Engineer: An arginine on a helix of our target, an IraD/Gp25-like domain-containing protein, reaches toward the light chain of an antibody Fv.

The target sequence is: MNYMVSIEESIKDILITPLGSRVMRPEYGSLLYTLIDRKIDDDFKIKLTRYTAEAISKWEKRVKLKGVRLNECKDNKLSITLLFENYGDLTMELGK

The starting Fv is: VH: QVQLQESGPGLVKPSQTLSLTCSFSGFSKVLIGEYVGWIRQPSGKGLEWLAYIYSDDSKGYNPSLKSRLTISKDTSKNQVSLKITSVTAADTAVYFCARLLFFQFDYWGQGTLVTVSS VL: DIQMTQSTSSLSASVGDRVTITCRASQRIDHYLAWYQQKPGKAVKLLIYYADNLESGVPSRFSGSGSGTDYTLTISSLQQEDFATYFCQQSYDDPFTFGQGTKLEIK

A model of the two together, with the target as the first chain:
């Protein structure tokens, strides 16, 4: 019996995997790692949403992202909540 | 549910200012990357992007029209307004407002026809 | 500005046909491309986003493909309700620009 990766596991893996870091599939992942340690300004927010949307659109076809919420930063960690059309909200942390 | 509806004057005389309003609902206050944009379509022609405005009042304008365009919002009324100054017959078009989410316009209003005529 | 060219202004096809509509960008746009359907008297409808993702509620006979500068919209088995004008649009850079449209006429 083959185990299927859950949607949550897939999304987290896509978003935390630096683009280019997988030798056999260098196009897999996201550019979110480039936003770690950056100032949270308008450019950051634009890039956060575009990088998240492009990575999910490319690699996780079972869901449609309808929004990203930037949660409060705590303890130098960036927290985001992903909102999906027909899947529950997913909160995850990025960074140190 | 996301909904957008345009309202406008129908008829505007040349050299006057065209004012358009987009009333919307179903937007989230907490989403980042959620914009309202304006697109127009002259009769029998293609679509032309005009402007967008973001929840924090960041704005973008089509450079070819920038000197004549003003976009603004009224958060208390869930409305976005677009003004086009010094109109001519070339500004006759159907005007749409639409939600830009990330990098596509996923919800559109039905459009409102504006005719520029003497 | 990035120019979006749809080389065909109209196409004629029959119900059941496979139809392909093409769109070319004046520079690489790296999948930042959407396809829209416009029918007379109706709101514009998003079909495809990020080059190859099907929008929710859009029939699976629609698909998108392409990379770099060359992109296609395919309708695998044309239906009567698919009579419309189809536009591509790039979101790689401001100003966002649209192709001039391809009118699909059904015999």
């Amino acid at each position: 019996m083959n185990y299927m990766v859950s949607i949550e596991e897939s999304i987290k893996d896509i978003l935390i995997t630096p683009l280019g870091s997988r030798v056999m599939r260098p196009e897999y992942g996201s550019l979110l790692y480039t936003l770690i340690d950056r100032k949270i300004d308008d450019d950051f927010k634009i890039k956060l949403t575009r990088y998240t949307a492009e990575a999910i659109s490319k690699w996780e076809k079972r869901v449609k992202l309808k929004g990203v919420r930037l949660n409060e930063c705590k303890d130098n960690k960036l927290s985001i909540t992903l909102l999906f059309e027909n899947y529950g909200d997913l909160t995850m942390e990025l960074g140190k | 549910q996301v909904q957008l509806q345009e309202s406008g004057p129908g008829l505007v005389k040349p050299s006057q200012t065209l004012s358009l309003t987009c009333s919307f609902s179903g937007f989230s206050k907490v989403l980042i990357g959620e914009y309202v944009g304006w697109i127009r379509q002259p009769s029998g022609k293609g679509l032309e992007w005009l402007a967008y405005i973001y929840s924090d009042d960041s704005k973008g304008y089509n450079p070819s029209l920038k000197s004549r365009l003003t976009i603004s919002k009224d958060t208390s009324k869930n409305q976005v307004s677009l003004k086009i100054t010094s109109v001519t017959a070339a500004d006759t078009a159907v005007y749409f407002c639409a939600r830009l989410l990330f990098f596509q316009f996923d919800y559109w209003g039905q459009g409102t026809l504006v005719t520029v005529s003497s | 500005d990035i120019q979006m060219t749809q080389s065909t202004s109209s196409l004629s096809a029959s119900v059941g046909d496979r139809v392909t509509i093409t769109c070319r960008a004046s520079q690489r746009i790296d999948h930042y491309l959407a396809w829209y359907q416009q029918k007379p008297g109706k709101a514009v409808k998003l079909l495809i986003y990020y080059a190859d993702n099907l929008e929710s509620g859009v029939p699976s006979r629609f698909s998108g493909s392409g990379s770099g500068t060359d992109y296609t919209l395919t309708i695998s088995s044309l239906q009567q309700e698919d009579f419309a004008t189809y536009f591509c649009q790039q979101s790689y850079d401001d100003p966002f620009t649209f192709g001039q449209g391809t009118k699909l006429e059904i015999k």

Analyst: That arginine is R50. Numbering runs sequentially along each chain, and residues without a heavy-chain or light-chain label belong to the target. All structures and binding effects here are computed predictions, not experimental findings.

Engineer: What comes of heavy-chain L31→I/Y35→M with light-chain S56→A?

Analyst: Heavy-chain L31 rests on G67 and L83, heavy-chain Y35 grazes I46, and light-chain S56 hydrogen-bonds to E85. Predicted affinity is about the same, so the start remains the parent sequence. The isoleucine lies against K66 and G67, while the methionine and alanine find no lasting partner. The E85 bond seems dispensable.

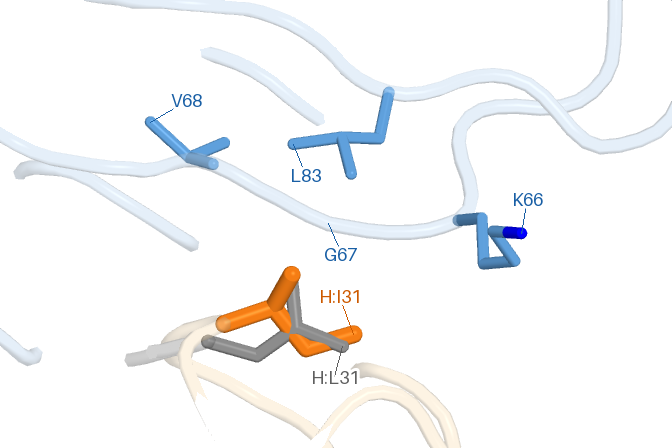
Heavy-chain L31→I near K66, G67 and L83, with the old side chain gray, the new one orange and target residues blue. The close-ups each come from a single predicted structure, whose polar contacts are dashed; a bond that most other predictions lack is treated as absent in the text.

Engineer: And heavy-chain I32→A?

Analyst: The isoleucine contacts K45, T49 and V68, and its backbone hydrogen-bonds to that of V68. The variant comes out far behind in the prediction and cannot be placed reliably. Alanine is probably too small to fill this space between helix and strand.

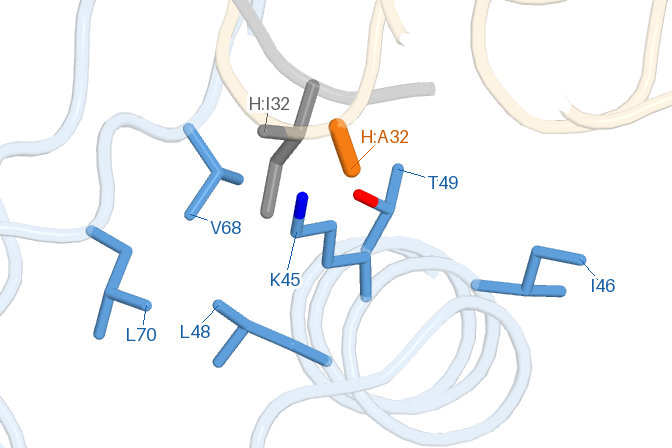
Heavy-chain I32→A among K45, T49 and V68.

Engineer: How about heavy-chain Y35→F with light-chain Y32→N/Y92→D?

Analyst: Heavy-chain Y35 brushes I46 and light-chain Y92 brushes R50, while light-chain Y32 leans on R50 and hydrogen-bonds to E54. This is a better predicted binder and becomes the parent sequence. The phenylalanine has no stable contact, the asparagine skims R50 and E54, and the aspartate skims R50. Heavy-chain F103 trades A53 for R50. These contacts do not explain the gain.

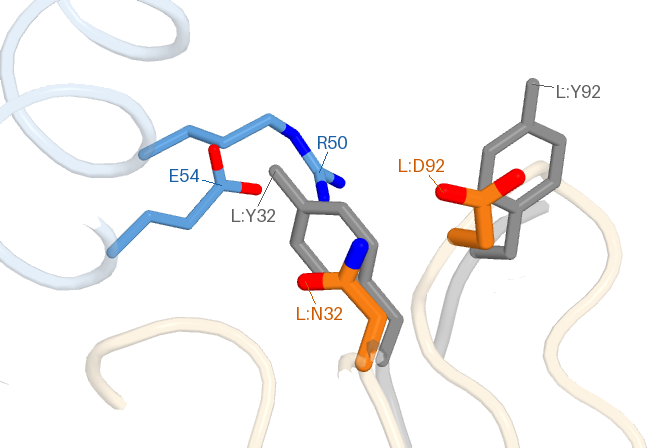
Light-chain Y32→N/Y92→D beside R50 and E54.

Engineer: What does light-chain N32→Y do?

Analyst: It puts tyrosine back where asparagine only skims R50 and E54. The substitution is predicted to strengthen binding and is kept. The ring lies against both residues and its hydroxyl bonds to E54, probably a reach that asparagine lacks. Elsewhere, heavy-chain Y54 and S55 engage D42.

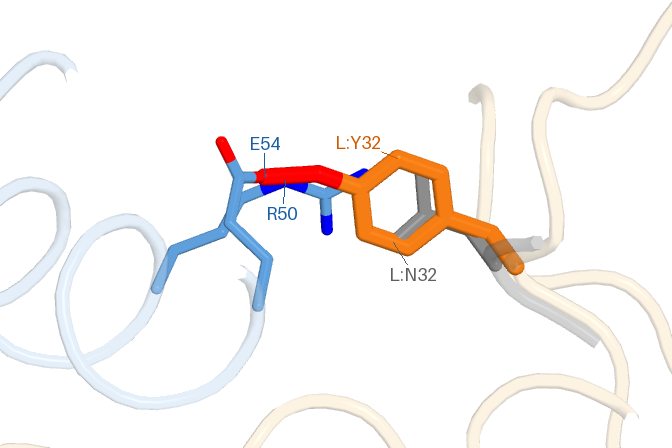
Light-chain N32→Y beside R50 and E54.

Engineer: What about heavy-chain V30→D with light-chain N53→Q/S56→W?

Analyst: Heavy-chain V30 touches R69, light-chain N53 hydrogen-bonds to K61 and the S57 backbone, and light-chain S56 sits against E85. Predicted affinity is much lower. With no dependable pose, the cause is unclear, though the longer glutamine or bulky tryptophan may fit badly.

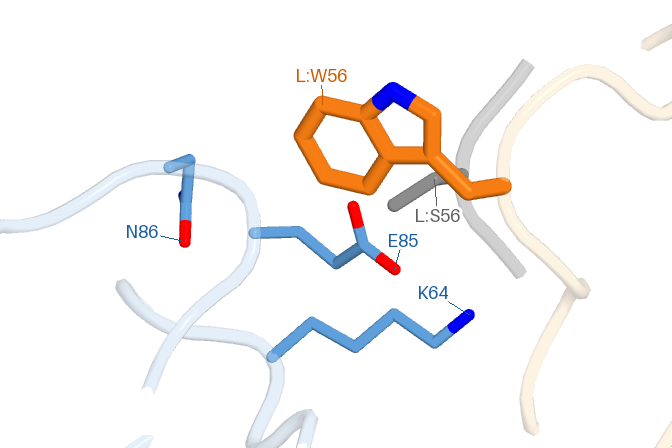
Light-chain S56→W near K64, E85 and N86.

Engineer: And heavy-chain F35→G/F102→T with light-chain Y50→D?

Analyst: Heavy-chain F35 now rests on I46, heavy-chain F102 spans T49, A53 and L65 through V68, and light-chain Y50 covers E54, S57 and K58. The variant is a far poorer predicted binder. The pose shifts, glycine loses I46, threonine keeps only T49 and A53, and aspartate holds only S57. Losing so much aromatic surface is the likely cause.

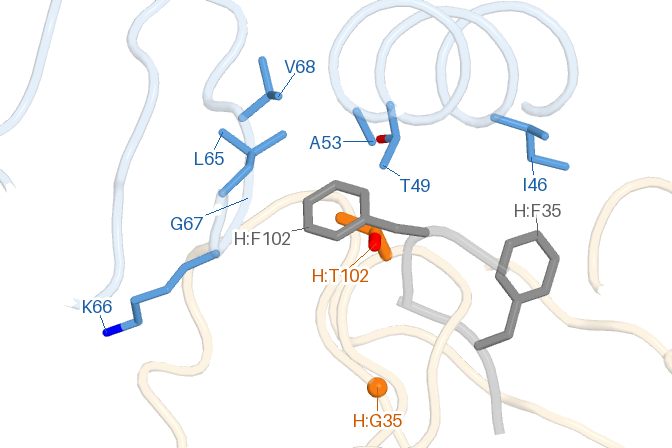
Heavy-chain F35→G/F102→T with I46, T49, A53 and L65 through V68.

Engineer: How does heavy-chain F35→Y fare?

Analyst: The phenylalanine lies against I46, and restoring tyrosine is predicted to weaken binding greatly. Tyrosine hardly reaches I46, and heavy-chain Y54 and S55 lose D42. The added hydroxyl may suit this nonpolar spot poorly and unsettle the neighboring loop. This isolates the value of phenylalanine, which stays.

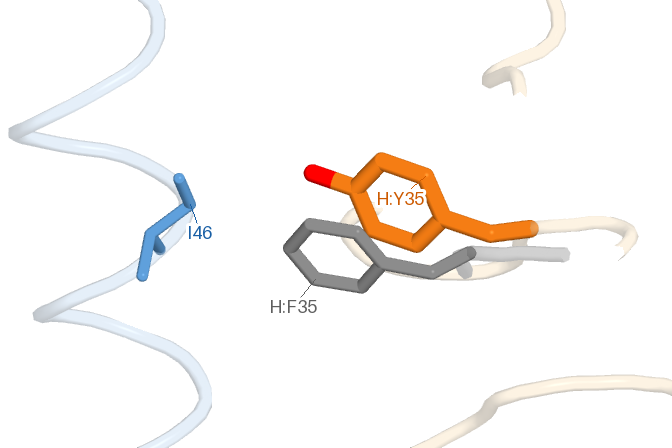
Heavy-chain F35→Y next to I46.

Engineer: What happens with heavy-chain I32→A/Y54→D and light-chain D92→L?

Analyst: Heavy-chain I32 nestles among K45, L48, T49, V68 and L70, heavy-chain Y54 covers D42 and I46, and light-chain D92 grazes R50. The variant comes out behind in the prediction. Alanine retains only the backbone bond to V68, the new aspartate has no steady partner, and leucine bonds to R50 through its backbone. Lost heavy-chain packing plausibly outweighs that bond.

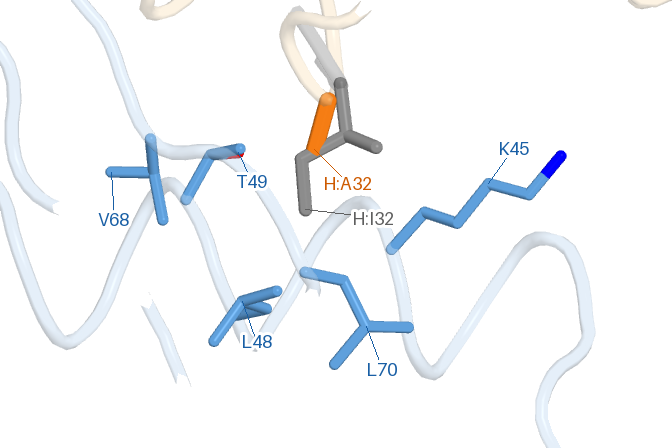
Heavy-chain I32→A among K45, L48, T49, V68 and L70.

Engineer: And heavy-chain V30→D alone?

Analyst: Valine rests against R69. With aspartate, predicted affinity is lower. It only brushes V68 and R69, forming no salt bridge, and heavy-chain F35 and Y54 lose contacts too. Packing against the arginine apparently matters more than offering it an opposite charge.

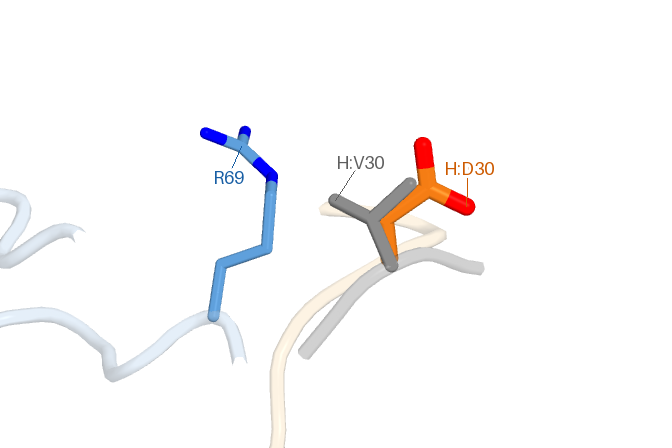
Heavy-chain V30→D beside R69.

Engineer: What of heavy-chain S55→R with light-chain Y50→D/D52→I?

Analyst: Heavy-chain S55 hydrogen-bonds to D42, light-chain Y50 lies along E54, S57 and K58, and light-chain D52 forms a salt bridge with K61. Predicted affinity is far lower, and no trustworthy pose emerges. Removing the ring and the salt bridge could both contribute, but the substitutions cannot be separated.

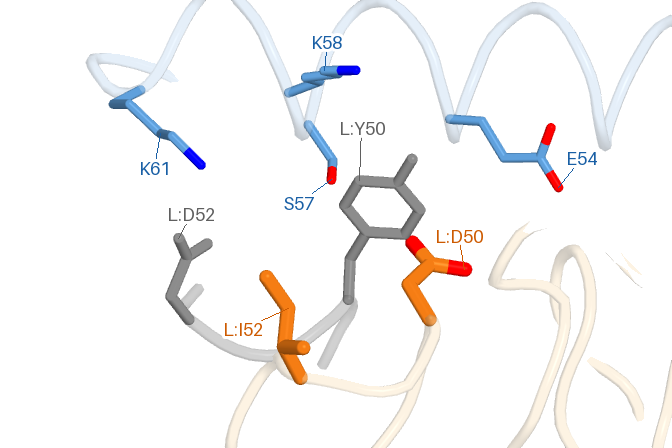
Light-chain Y50→D/D52→I near E54, S57, K58 and K61.

Engineer: How about light-chain N53→L?

Analyst: The asparagine hydrogen-bonds to K61 and the S57 backbone. Leucine makes a much poorer predicted binder, whose placement is uncertain. Its side chain is similar in size but cannot hydrogen-bond, which suggests that this position needs a polar group.

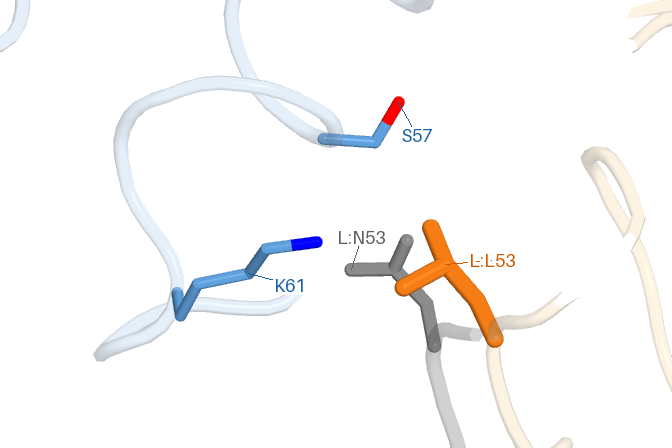
Light-chain N53→L beside S57 and K61.

Engineer: And heavy-chain F35→V/F103→D with light-chain Y49→V?

Analyst: Those rings contact I46, R50 and K64, respectively. The combination is predicted to weaken binding. Neither valine keeps a stable contact, and although the aspartate forms a salt bridge with R50, light-chain S91 loses its bond there. The new charge pair seemingly cannot repay the lost packing.

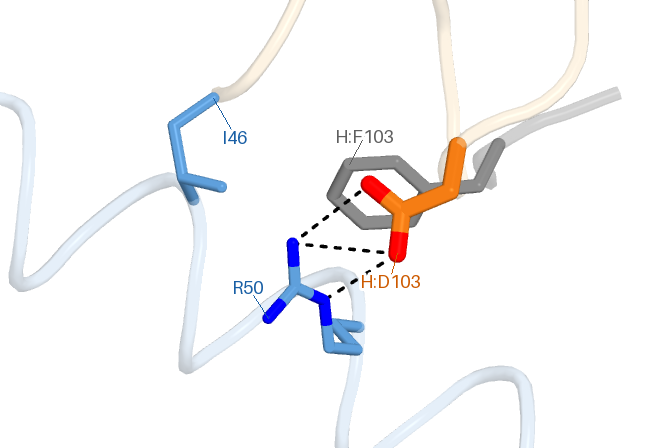
Heavy-chain F103→D near I46 and R50.

Engineer: What follows from light-chain Y32→E/S56→D/S91→M?

Analyst: Light-chain Y32 engages R50 and E54, light-chain S56 touches E85, and the light-chain S91 backbone bonds to R50. This variant falls far behind in the prediction. Methionine preserves the backbone bond and glutamate pairs with R50, but the glutamate also sits near E54, and the aspartate near E85. Repulsion between acids is a likely cost.

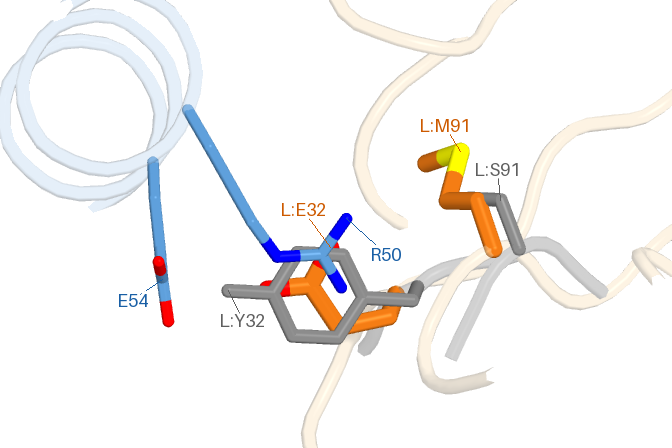
Light-chain Y32→E/S91→M beside R50 and E54.

Engineer: What about heavy-chain F35→W/S58→R with light-chain S56→I?

Analyst: Heavy-chain F35 meets I46, heavy-chain S58 hydrogen-bonds to D42, and light-chain S56 touches E85. Binding is predicted to weaken sharply. The pose is too uncertain to read contacts from. Tryptophan may crowd I46, though either other substitution could be responsible.

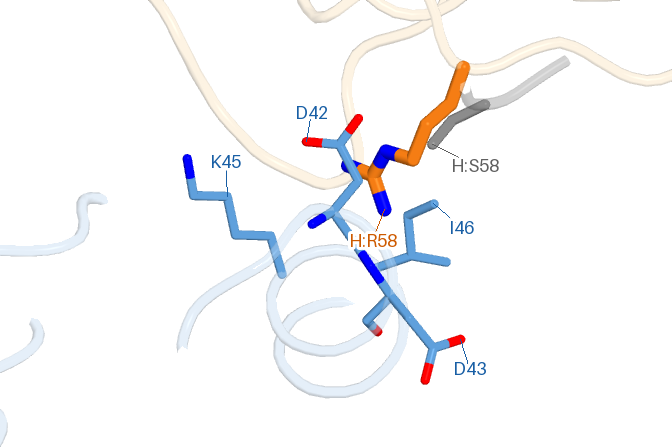
Heavy-chain S58→R near D42, D43, K45 and I46, with the variant laid onto the parent sequence's pose.

Engineer: And heavy-chain S58→Y?

Analyst: The serine touches and hydrogen-bonds to D42. Tyrosine comes out ahead in the prediction and is carried forward. It gives up that bond but spreads across D42, D43 and I46. The broader contact probably explains the gain, even as light-chain N53 loses its bond to K61.

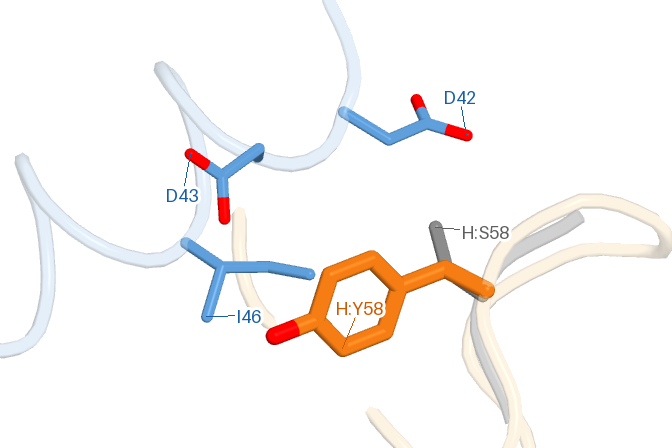
Heavy-chain S58→Y beside D42, D43 and I46.

Engineer: Which design is best overall?

Analyst: The one carrying heavy-chain Y35→F/S58→Y and light-chain Y92→D. It is a far better predicted binder than the start, with a confidently modelled interface, although the light-chain substitution's own contribution is unresolved.

Its sequence is: VH: QVQLQESGPGLVKPSQTLSLTCSFSGFSKVLIGEFVGWIRQPSGKGLEWLAYIYSDDYKGYNPSLKSRLTISKDTSKNQVSLKITSVTAADTAVYFCARLLFFQFDYWGQGTLVTVSS VL: DIQMTQSTSSLSASVGDRVTITCRASQRIDHYLAWYQQKPGKAVKLLIYYADNLESGVPSRFSGSGSGTDYTLTISSLQQEDFATYFCQQSDDDPFTFGQGTKLEIK

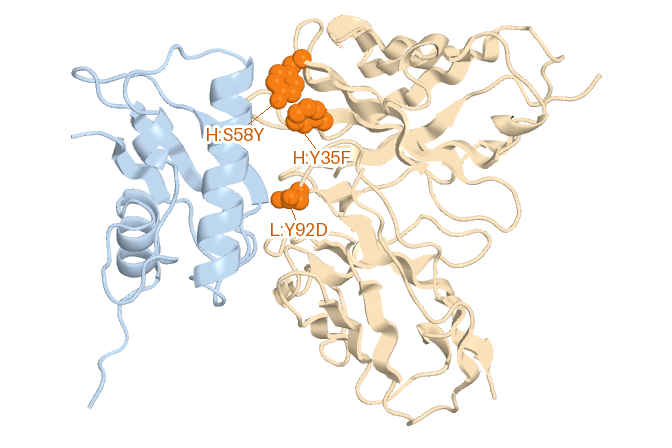
The final complex, with the target pale blue, the binder pale orange and side chains that differ from the start as orange spheres.

Engineer: What does this target want from a binder?

Analyst: The predictions favor substantial hydrophobic side chains between its helix and strand: heavy-chain I32, which also pairs with the V68 backbone, and probably heavy-chain F102, with heavy-chain V30 against R69 nearby. Around I46 and D42 they favor an aromatic cluster of heavy-chain F35, Y54 and Y58, with no hydroxyl on the first. Farther along the helix, light-chain Y32 suits R50 and E54, light-chain Y50 appears useful over E54 through K58, and light-chain N53 supplies a small amide for the S57 backbone.

They disfavor shrinking those packing residues, making light-chain N53 nonpolar, and probably placing acids beside E54 or E85. Salt bridges from light-chain D52 and E55 to K61 and K64 persist in the best design, but at R50 and R69 the predictions favor keeping close packing over trading it for an opposite charge.